# Nanobody edits against the ribosomal processing protease Prp

The starting design is a nanobody that sits against the ribosomal processing cysteine protease Prp from Leptotrichiaceae, making contact through its CDR2 and CDR3 loops.

Target: MINVLFKTSNSKILSFEIKGHANLSNLGTDIVCSAVSSTTLMTINGIIEILHLNPKYVIDEGYTLCDLSNTDVDKCQDFLKSYYVFIEELASEYPKNIKFKVMEV

Starting binder: AVQLQASGGGFVQPGGSLRLSCAASGFTSSIKFMGWFRQAPGKEREFVSAILLAIEWPYYADSVKGRFTISRDNSKNTVYLQMNSLRAEDTATYYCAAGNYTFKEFLRNSDYWGQGTQVTVSS

The two are predicted to dock like this:
Amino acid sequence: MINVLFKTSNSKILSFEIKGHANLSNLGTDIVCSAVSSTTLMTINGIIEILHLNPKYVIDEGYTLCDLSNTDVDKCQDFLKSYYVFIEELASEYPKNIKFKVMEV
Amino acid sequence: AVQLQASGGGFVQPGGSLRLSCAASGFTSSIKFMGWFRQAPGKEREFVSAILLAIEWPYYADSVKGRFTISRDNSKNTVYLQMNSLRAEDTATYYCAAGNYTFKEFLRNSDYWGQGTQVTVSS
């Protein structure tokens, strides 16, 4: 089970957090883990390498946090919203593997 | 329960503009999408536009892209549809809808519906 949490304020994404992973090697589970991991890394790397920003983030086994509140969050919104929409749609296709939550702060 | 009040319909010549409004009352924090569908006489209801409220992310049917713009008033749980460059084929009853789920589920079966507002585009 992968748990995804987005924190928002005034229709802007401030942070995201990914908890858990699929340990099973069946094809459906592997695809879901790969899609989440690849898009998460692509989003973080895009913010760092393309936007030249320095988000506060943690990447560990079964845990990813990216917090943009200490940087120019307005510059990140296109990357963050694209990521949000992708993960939300992925969660709708795999509701038993991904739980998707949004918290207004 | 959520009630939706649609307004702003009317008669306009081709190339003209109208702005539709949909106000939500009895609001719950679980509403994720608000948007618009339309139905012309003798045709099936079709999706027009929606907005994901949490991040104000717009969705458009291909037939209206570049002509219609959806937006929200952050302070009033109100969604607007600005319709520009109107054509005869845009003539329909427009329905505001709201849903608590994903965009795909909103397209299939919205939880809440407003009364329709008529848009007529004719010479």

In CDR2, Leu52 rests on target Tyr84, Ile55 on target Ile13, Lys81 and Tyr84, and Trp57 on target Lys81 and Val85, while Glu56 hydrogen-bonds to target Ser11. In CDR3, Thr102 meets target Ser92 and Lys104 forms a salt bridge with target Glu93.

Numbering is sequential along each chain, not by an antibody scheme, and residues are the binder's unless marked as the target's. Nothing here was made or tested; structures and outcomes alike are computed.

## CDR2 and the loops around it

Does binding go up, down or stay flat with Trp57 to Val, replacing the ring against target Lys81 and Val85?

Prediction: Up, and the edit is kept. Valine retains only target Lys81, while Thr102 moves from target Ser92 to Glu89. Tryptophan may be bulkier than this helical surface prefers.

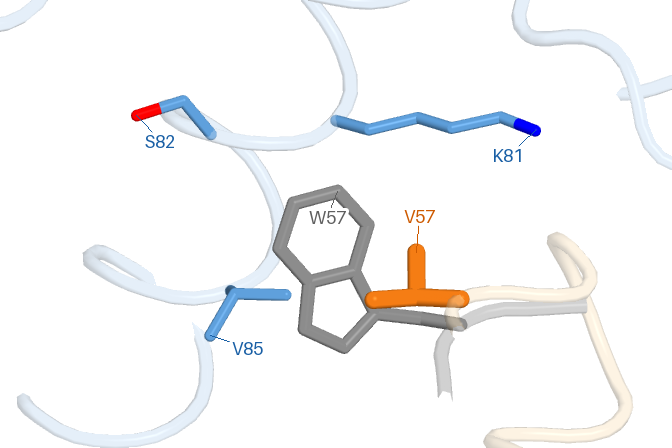
Trp57 to Val near target Lys81 and Val85, with the old side chain gray, the new orange and target residues blue. Here and below, any dashes link polar atoms that lie close in one sampled model; the text counts only contacts that most of the models share.

Is binding better with Ile31 to Leu, Leu52 to Ile, Phe103 to Tyr and Ser110 to Pro? Leu52 touches target Tyr84, Phe103 grazes target Glu89, and the others lack steady contact.

Prediction: Yes, better, and all four carry forward. Ile52 keeps target Tyr84, Tyr103 grazes target Glu88, and Thr102 shifts to target Glu88 and Ser92. No single edit can be credited.

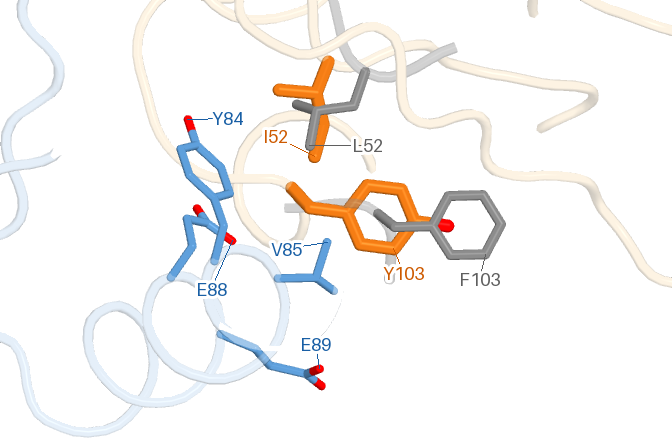
Leu52 to Ile and Phe103 to Tyr near target Tyr84, Glu88 and Glu89.

Do Ala54 to Leu and Lys104 to Leu leave binding intact? Ala54 brushes target Thr8, Ser11, Tyr84 and Val102; Lys104 pairs with target Glu93.

Prediction: No, they greatly impair it. Leu54 reaches target Val102, but the Lys104 salt bridge disappears and Ile52 leaves target Tyr84, losses that may outweigh the gain.

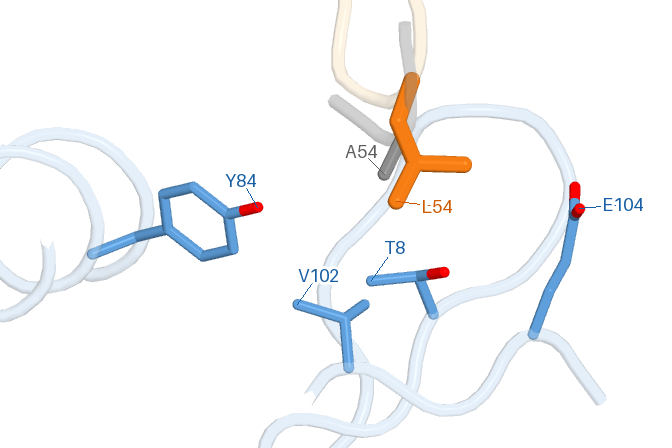
Ala54 to Leu near target Tyr84 and Val102.

If Ala54 to Leu and Pro58 to Thr were the only differences from the best design so far, would binding remain the same? Ala54 touches lightly; Pro58 has no steady contact.

Prediction: No, it would decrease. Leu54 lies against target Val102 and Glu104, but Ile52 again leaves target Tyr84, suggesting that leucine displaces the loop.

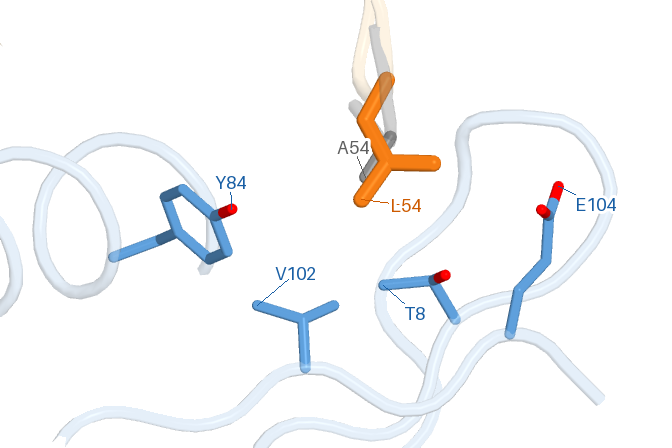
Ala54 to Leu near target Val102 and Glu104.

Do Phe33 to Val, Ala54 to Leu and Lys104 to Leu make the binder less effective? Phe33 has no steady contact, Ala54 only light ones, and Lys104 pairs with target Glu93.

Prediction: No, more effective, and all three are kept. Leu54 contacts target Val102 and Glu104 and gains a backbone hydrogen bond to target Ser11. Thr102 and the backbones of Tyr103 and Leu104 hydrogen-bond to target Glu89. Only Phe33 to Val separates this from the much poorer double-leucine variant, so removing that ring probably lets the loops settle differently.

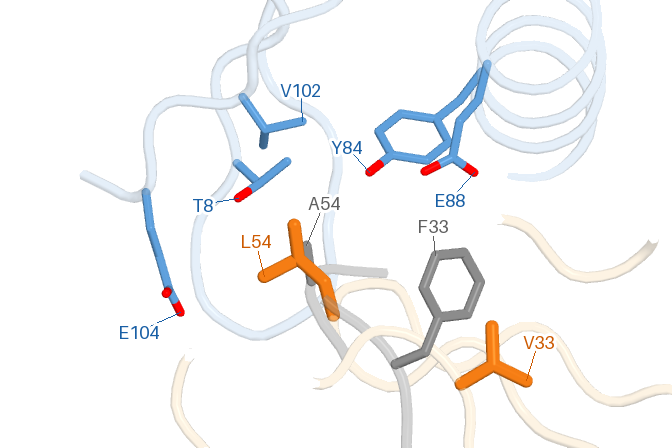
Ala54 to Leu and Phe33 to Val, with target Glu88, Val102 and Glu104.

Up, down or flat: how do Pro58 to Thr and Tyr101 to Gly, both at positions without steady target contact, affect binding?

Prediction: Up, making this the best design so far. Neither new residue engages the target, but Val57 gains target Val85 and Glu105 hydrogen-bonds to target Ser92. Added backbone freedom may help these neighbors fit.

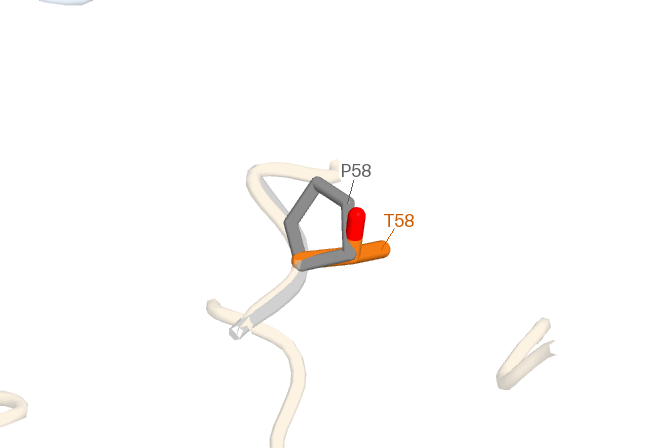
Pro58 to Thr, with no target residue close enough to draw.

## The target's helical face and neighboring strands

Does the binder bind better with Tyr59 to Pro and Tyr103 to Leu? Tyr59 skims target Val85; the Tyr103 backbone bonds to target Glu89.

Prediction: No, worse. Leu103 keeps that bond, but Leu54 and Glu105 lose theirs to target Ser11 and Ser92. Proline may distort CDR2, though either edit could be responsible.

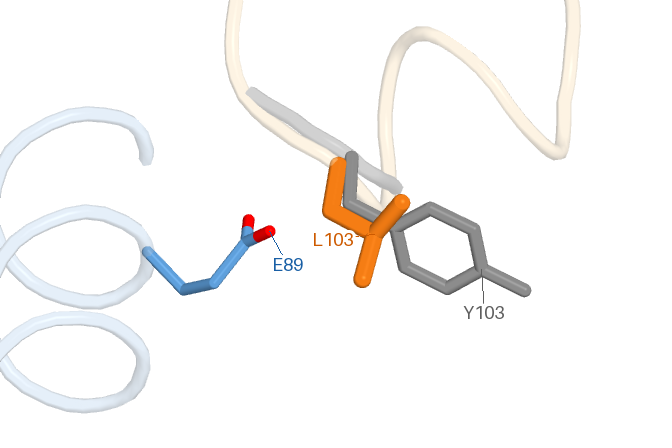
Tyr103 to Leu beside target Glu89.

Does Leu104 to Arg leave binding intact, given that leucine leans on target Glu89 and bonds to it through the backbone?

Prediction: Yes, essentially untouched, and leucine stays. Arginine makes the same contacts without adding a salt bridge, suggesting that the backbone matters more here than charge.

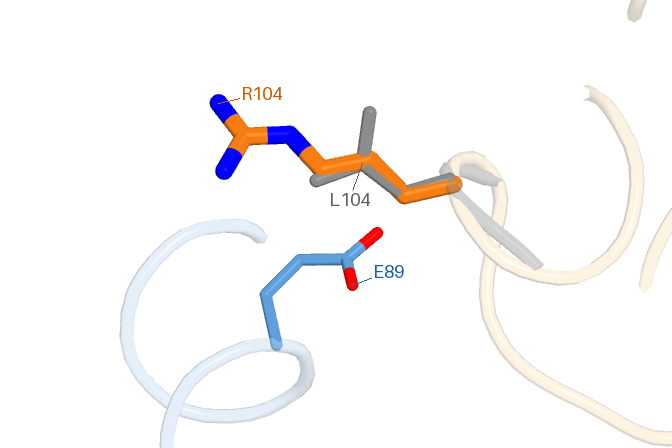
Leu104 to Arg beside target Glu89.

With only Lys32 to Arg, Leu54 to Phe, Ile55 to Val and Tyr103 to Trp, would binding remain the same? The old residues' target partners include Glu88, Val102, Lys81 and Glu89, respectively.

Prediction: No, it would fall sharply. Arg32 preserves a salt bridge and Val55 still packs, but positions 54 and 103 lose their backbone hydrogen bonds, perhaps because the larger rings fit poorly.

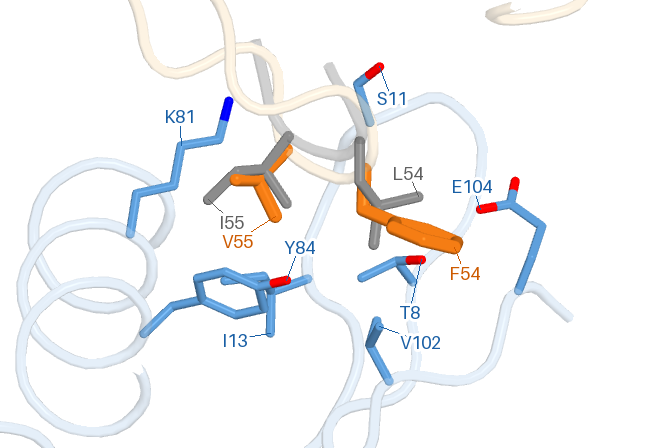
Ile55 to Val and Leu54 to Phe near target Lys81, Tyr84 and Val102.

Does Val57 to Glu, at the contact with target Lys81 and Val85, render the binder less effective?

Prediction: Yes, far less effective. Glutamate touches target Lys81 without forming a salt bridge and loses target Val85. This patch likely favors nonpolar packing over a charge that must shed water.

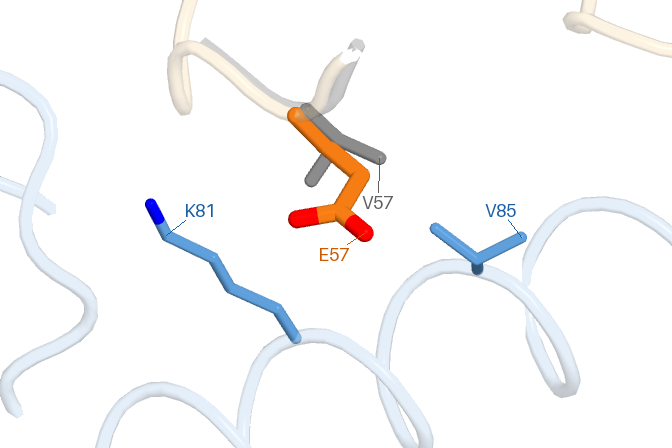
Val57 to Glu near target Lys81 and Val85.

Is binding up, down or flat with Tyr103 to Leu alone, where the backbone bonds to target Glu89?

Prediction: Down. The bond survives, though Val57 slips off target Val85. The local contacts do not explain the preference for tyrosine.

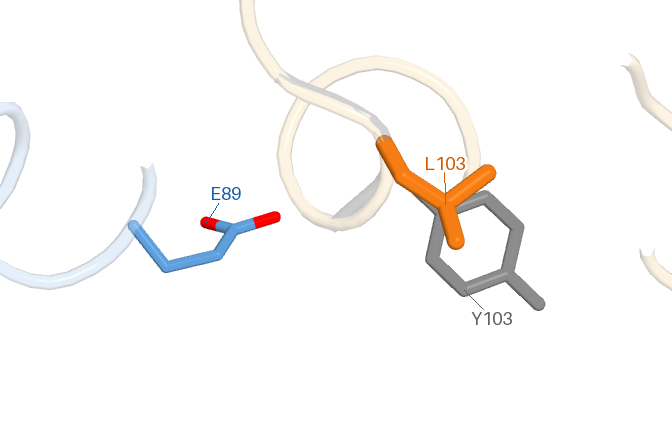
Tyr103 to Leu with target Glu89.

## Around target Ser11 and Glu89

Is binding better with Leu54 to Gly, Glu56 to Gln and Tyr103 to Asn? The first two old residues bond to target Ser11, the third to target Glu89.

Prediction: No, much worse. Gln56 keeps its bond, but Gly54 and Asn103 hardly reach the target. Losing leucine's packing on target Val102 and Glu104 plausibly contributes.

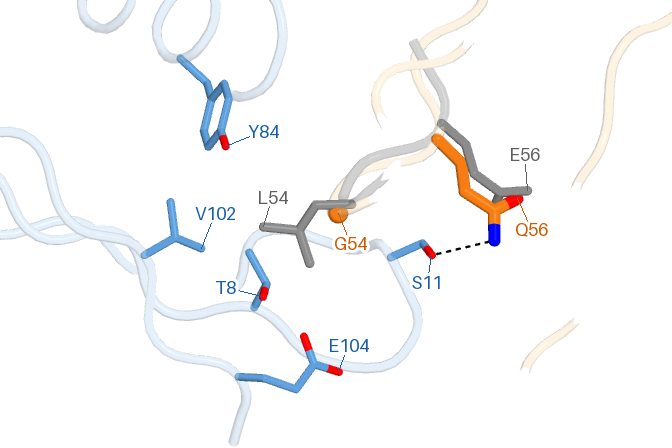
Leu54 to Gly and Glu56 to Gln near target Ser11 and Val102.

Do Leu54 to Phe, Ile55 to Trp and Thr102 to Asn leave binding intact? Their existing target contacts include Val102, Tyr84 and Glu89, respectively.

Prediction: No, they severely impair it. No reliable binding arrangement emerges, so crowding by two adjacent rings is only a guess.

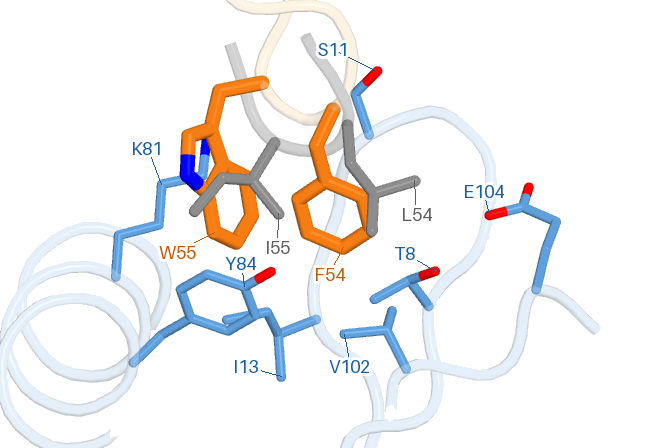
Ile55 to Trp and Leu54 to Phe, with target Tyr84 and Val102.

Would binding remain the same with just Glu56 to Asp, Tyr59 to Phe, Leu104 to Tyr and Arg108 to Lys? Glu56 and Leu104 bond to target Ser11 and Glu89; Tyr59 and Arg108 graze target Val85 and Glu93.

Prediction: No, it would drop steeply. Asp56 keeps its bond and Phe59 takes over target Val85 from Val57, but Tyr104 loses the backbone bond and Lys108 lacks steady contact. Several losses may add up.

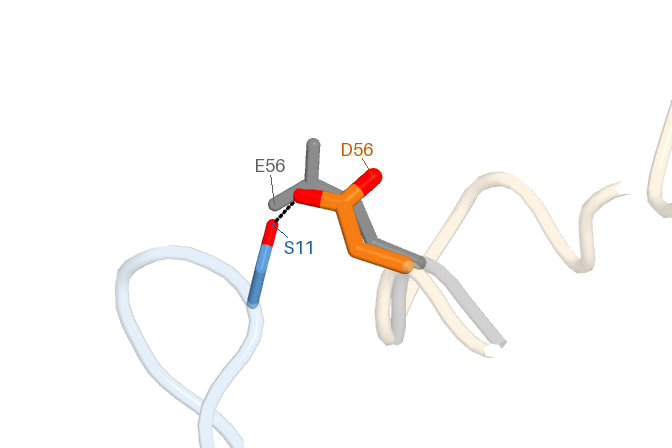
Glu56 to Asp beside target Ser11.

Do Ile55 to Arg, Val57 to Leu, Tyr59 to Phe and Leu104 to Phe make the binder less effective? Together, the old residues line target Lys81, Tyr84, Val85 and Glu89.

Prediction: Yes, much less effective. The binder shifts: Arg55 forms a salt bridge with target Glu104, Leu57 moves to target Ser11, Ile13 and Tyr84, and Leu54 loses its contacts. The new pairings apparently cannot replace the old fit.

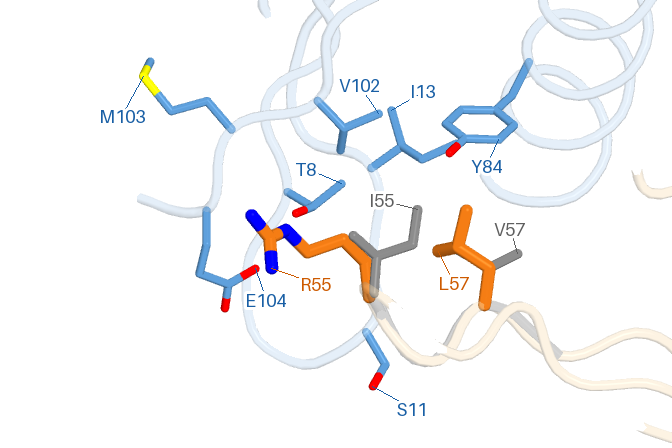
Ile55 to Arg and Val57 to Leu near target Tyr84 and Glu104, with the old binder laid onto the new pose.

Up, down or flat: what follows Val57 to Tyr and Leu104 to Asn? Val57 touches target Lys81 and Val85, and Leu104 target Glu89.

Prediction: Flat, so neither is kept. Those contacts persist, and Asn104 adds a hydrogen bond to target Glu89 while Glu105 loses its bond to target Ser92, possibly an even trade.

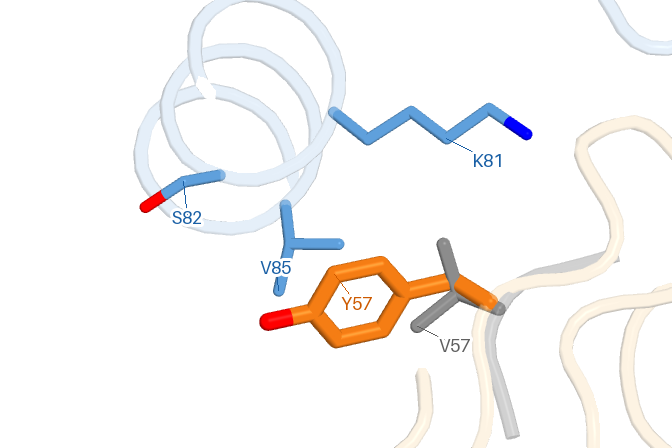
Val57 to Tyr near target Lys81 and Val85.

Does the binder bind better with Leu54 to His and Thr102 to His? Leu54 engages target Ser11, Val102 and Glu104; Thr102 engages target Glu88 and Glu89.

Prediction: No, far worse. His54 retains only target Val102, His102 sits on target Glu88 and Ser92, and CDR3 loses its hydrogen bonds to target Glu89, a likely cause.

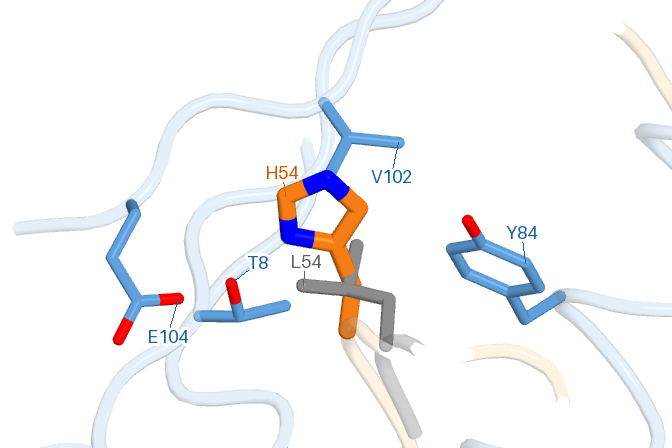
Leu54 to His near target Val102 and Glu104.

Do Glu56 to Asn, Val57 to Trp, Tyr103 to Leu and Leu104 to Lys leave binding intact? The old CDR2 pair touches target Ser11, Lys81 and Val85, the CDR3 pair target Glu89.

Prediction: No, they impair it badly. The binder cannot be placed with confidence, so contacts offer no explanation.

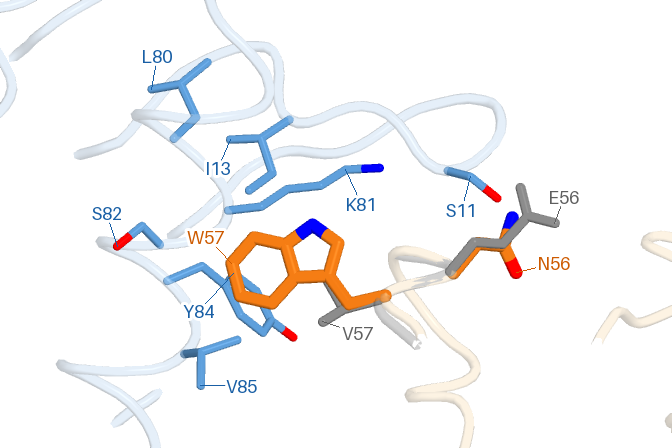
Val57 to Trp and Glu56 to Asn near target Ser11, Lys81 and Val85, with the variant laid onto the earlier design's pose.

## The whole interface

The best design overall is the variant that added Pro58 to Thr and Tyr101 to Gly. It also carries Leu31, Val33, Ile52, Leu54, Val57, Tyr103, Leu104 and Pro110, and is predicted to bind far better than the start, with a confidently modelled interface.

Final binder: AVQLQASGGGFVQPGGSLRLSCAASGFTSSLKVMGWFRQAPGKEREFVSAIILLIEVTYYADSVKGRFTISRDNSKNTVYLQMNSLRAEDTATYYCAAGNGTYLEFLRNPDYWGQGTQVTVSS

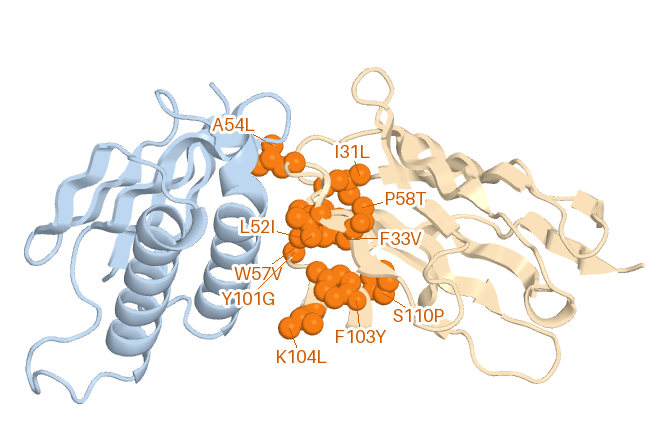
The final complex, with the target pale blue, the binder pale orange and side chains that differ from the start as orange spheres.

In CDR2, the predictions favor moderate-sized nonpolar side chains: Leu54 on target Val102 and Glu104, accompanied by the small Val33 in CDR1; Ile55 on target Lys81 and Tyr84; and Val57 on target Lys81 and Val85, where tyrosine also seems tolerated. Around them, Glu56 and framework Arg72 bond to target Ser11, and Lys32 pairs with target Glu88.

In CDR3, they favor a small, polar Thr102 and the backbones of 103 and 104 bonding to target Glu89, with Glu105 reaching target Ser92. Position 103 prefers tyrosine to leucine, while 104 accepts leucine, arginine and apparently asparagine.

They disfavor glutamate at 57. Rings or glycine at 54, bulky residues at 55, replacements for Thr102 and rings at 104 also look best avoided, although these appear only alongside other edits.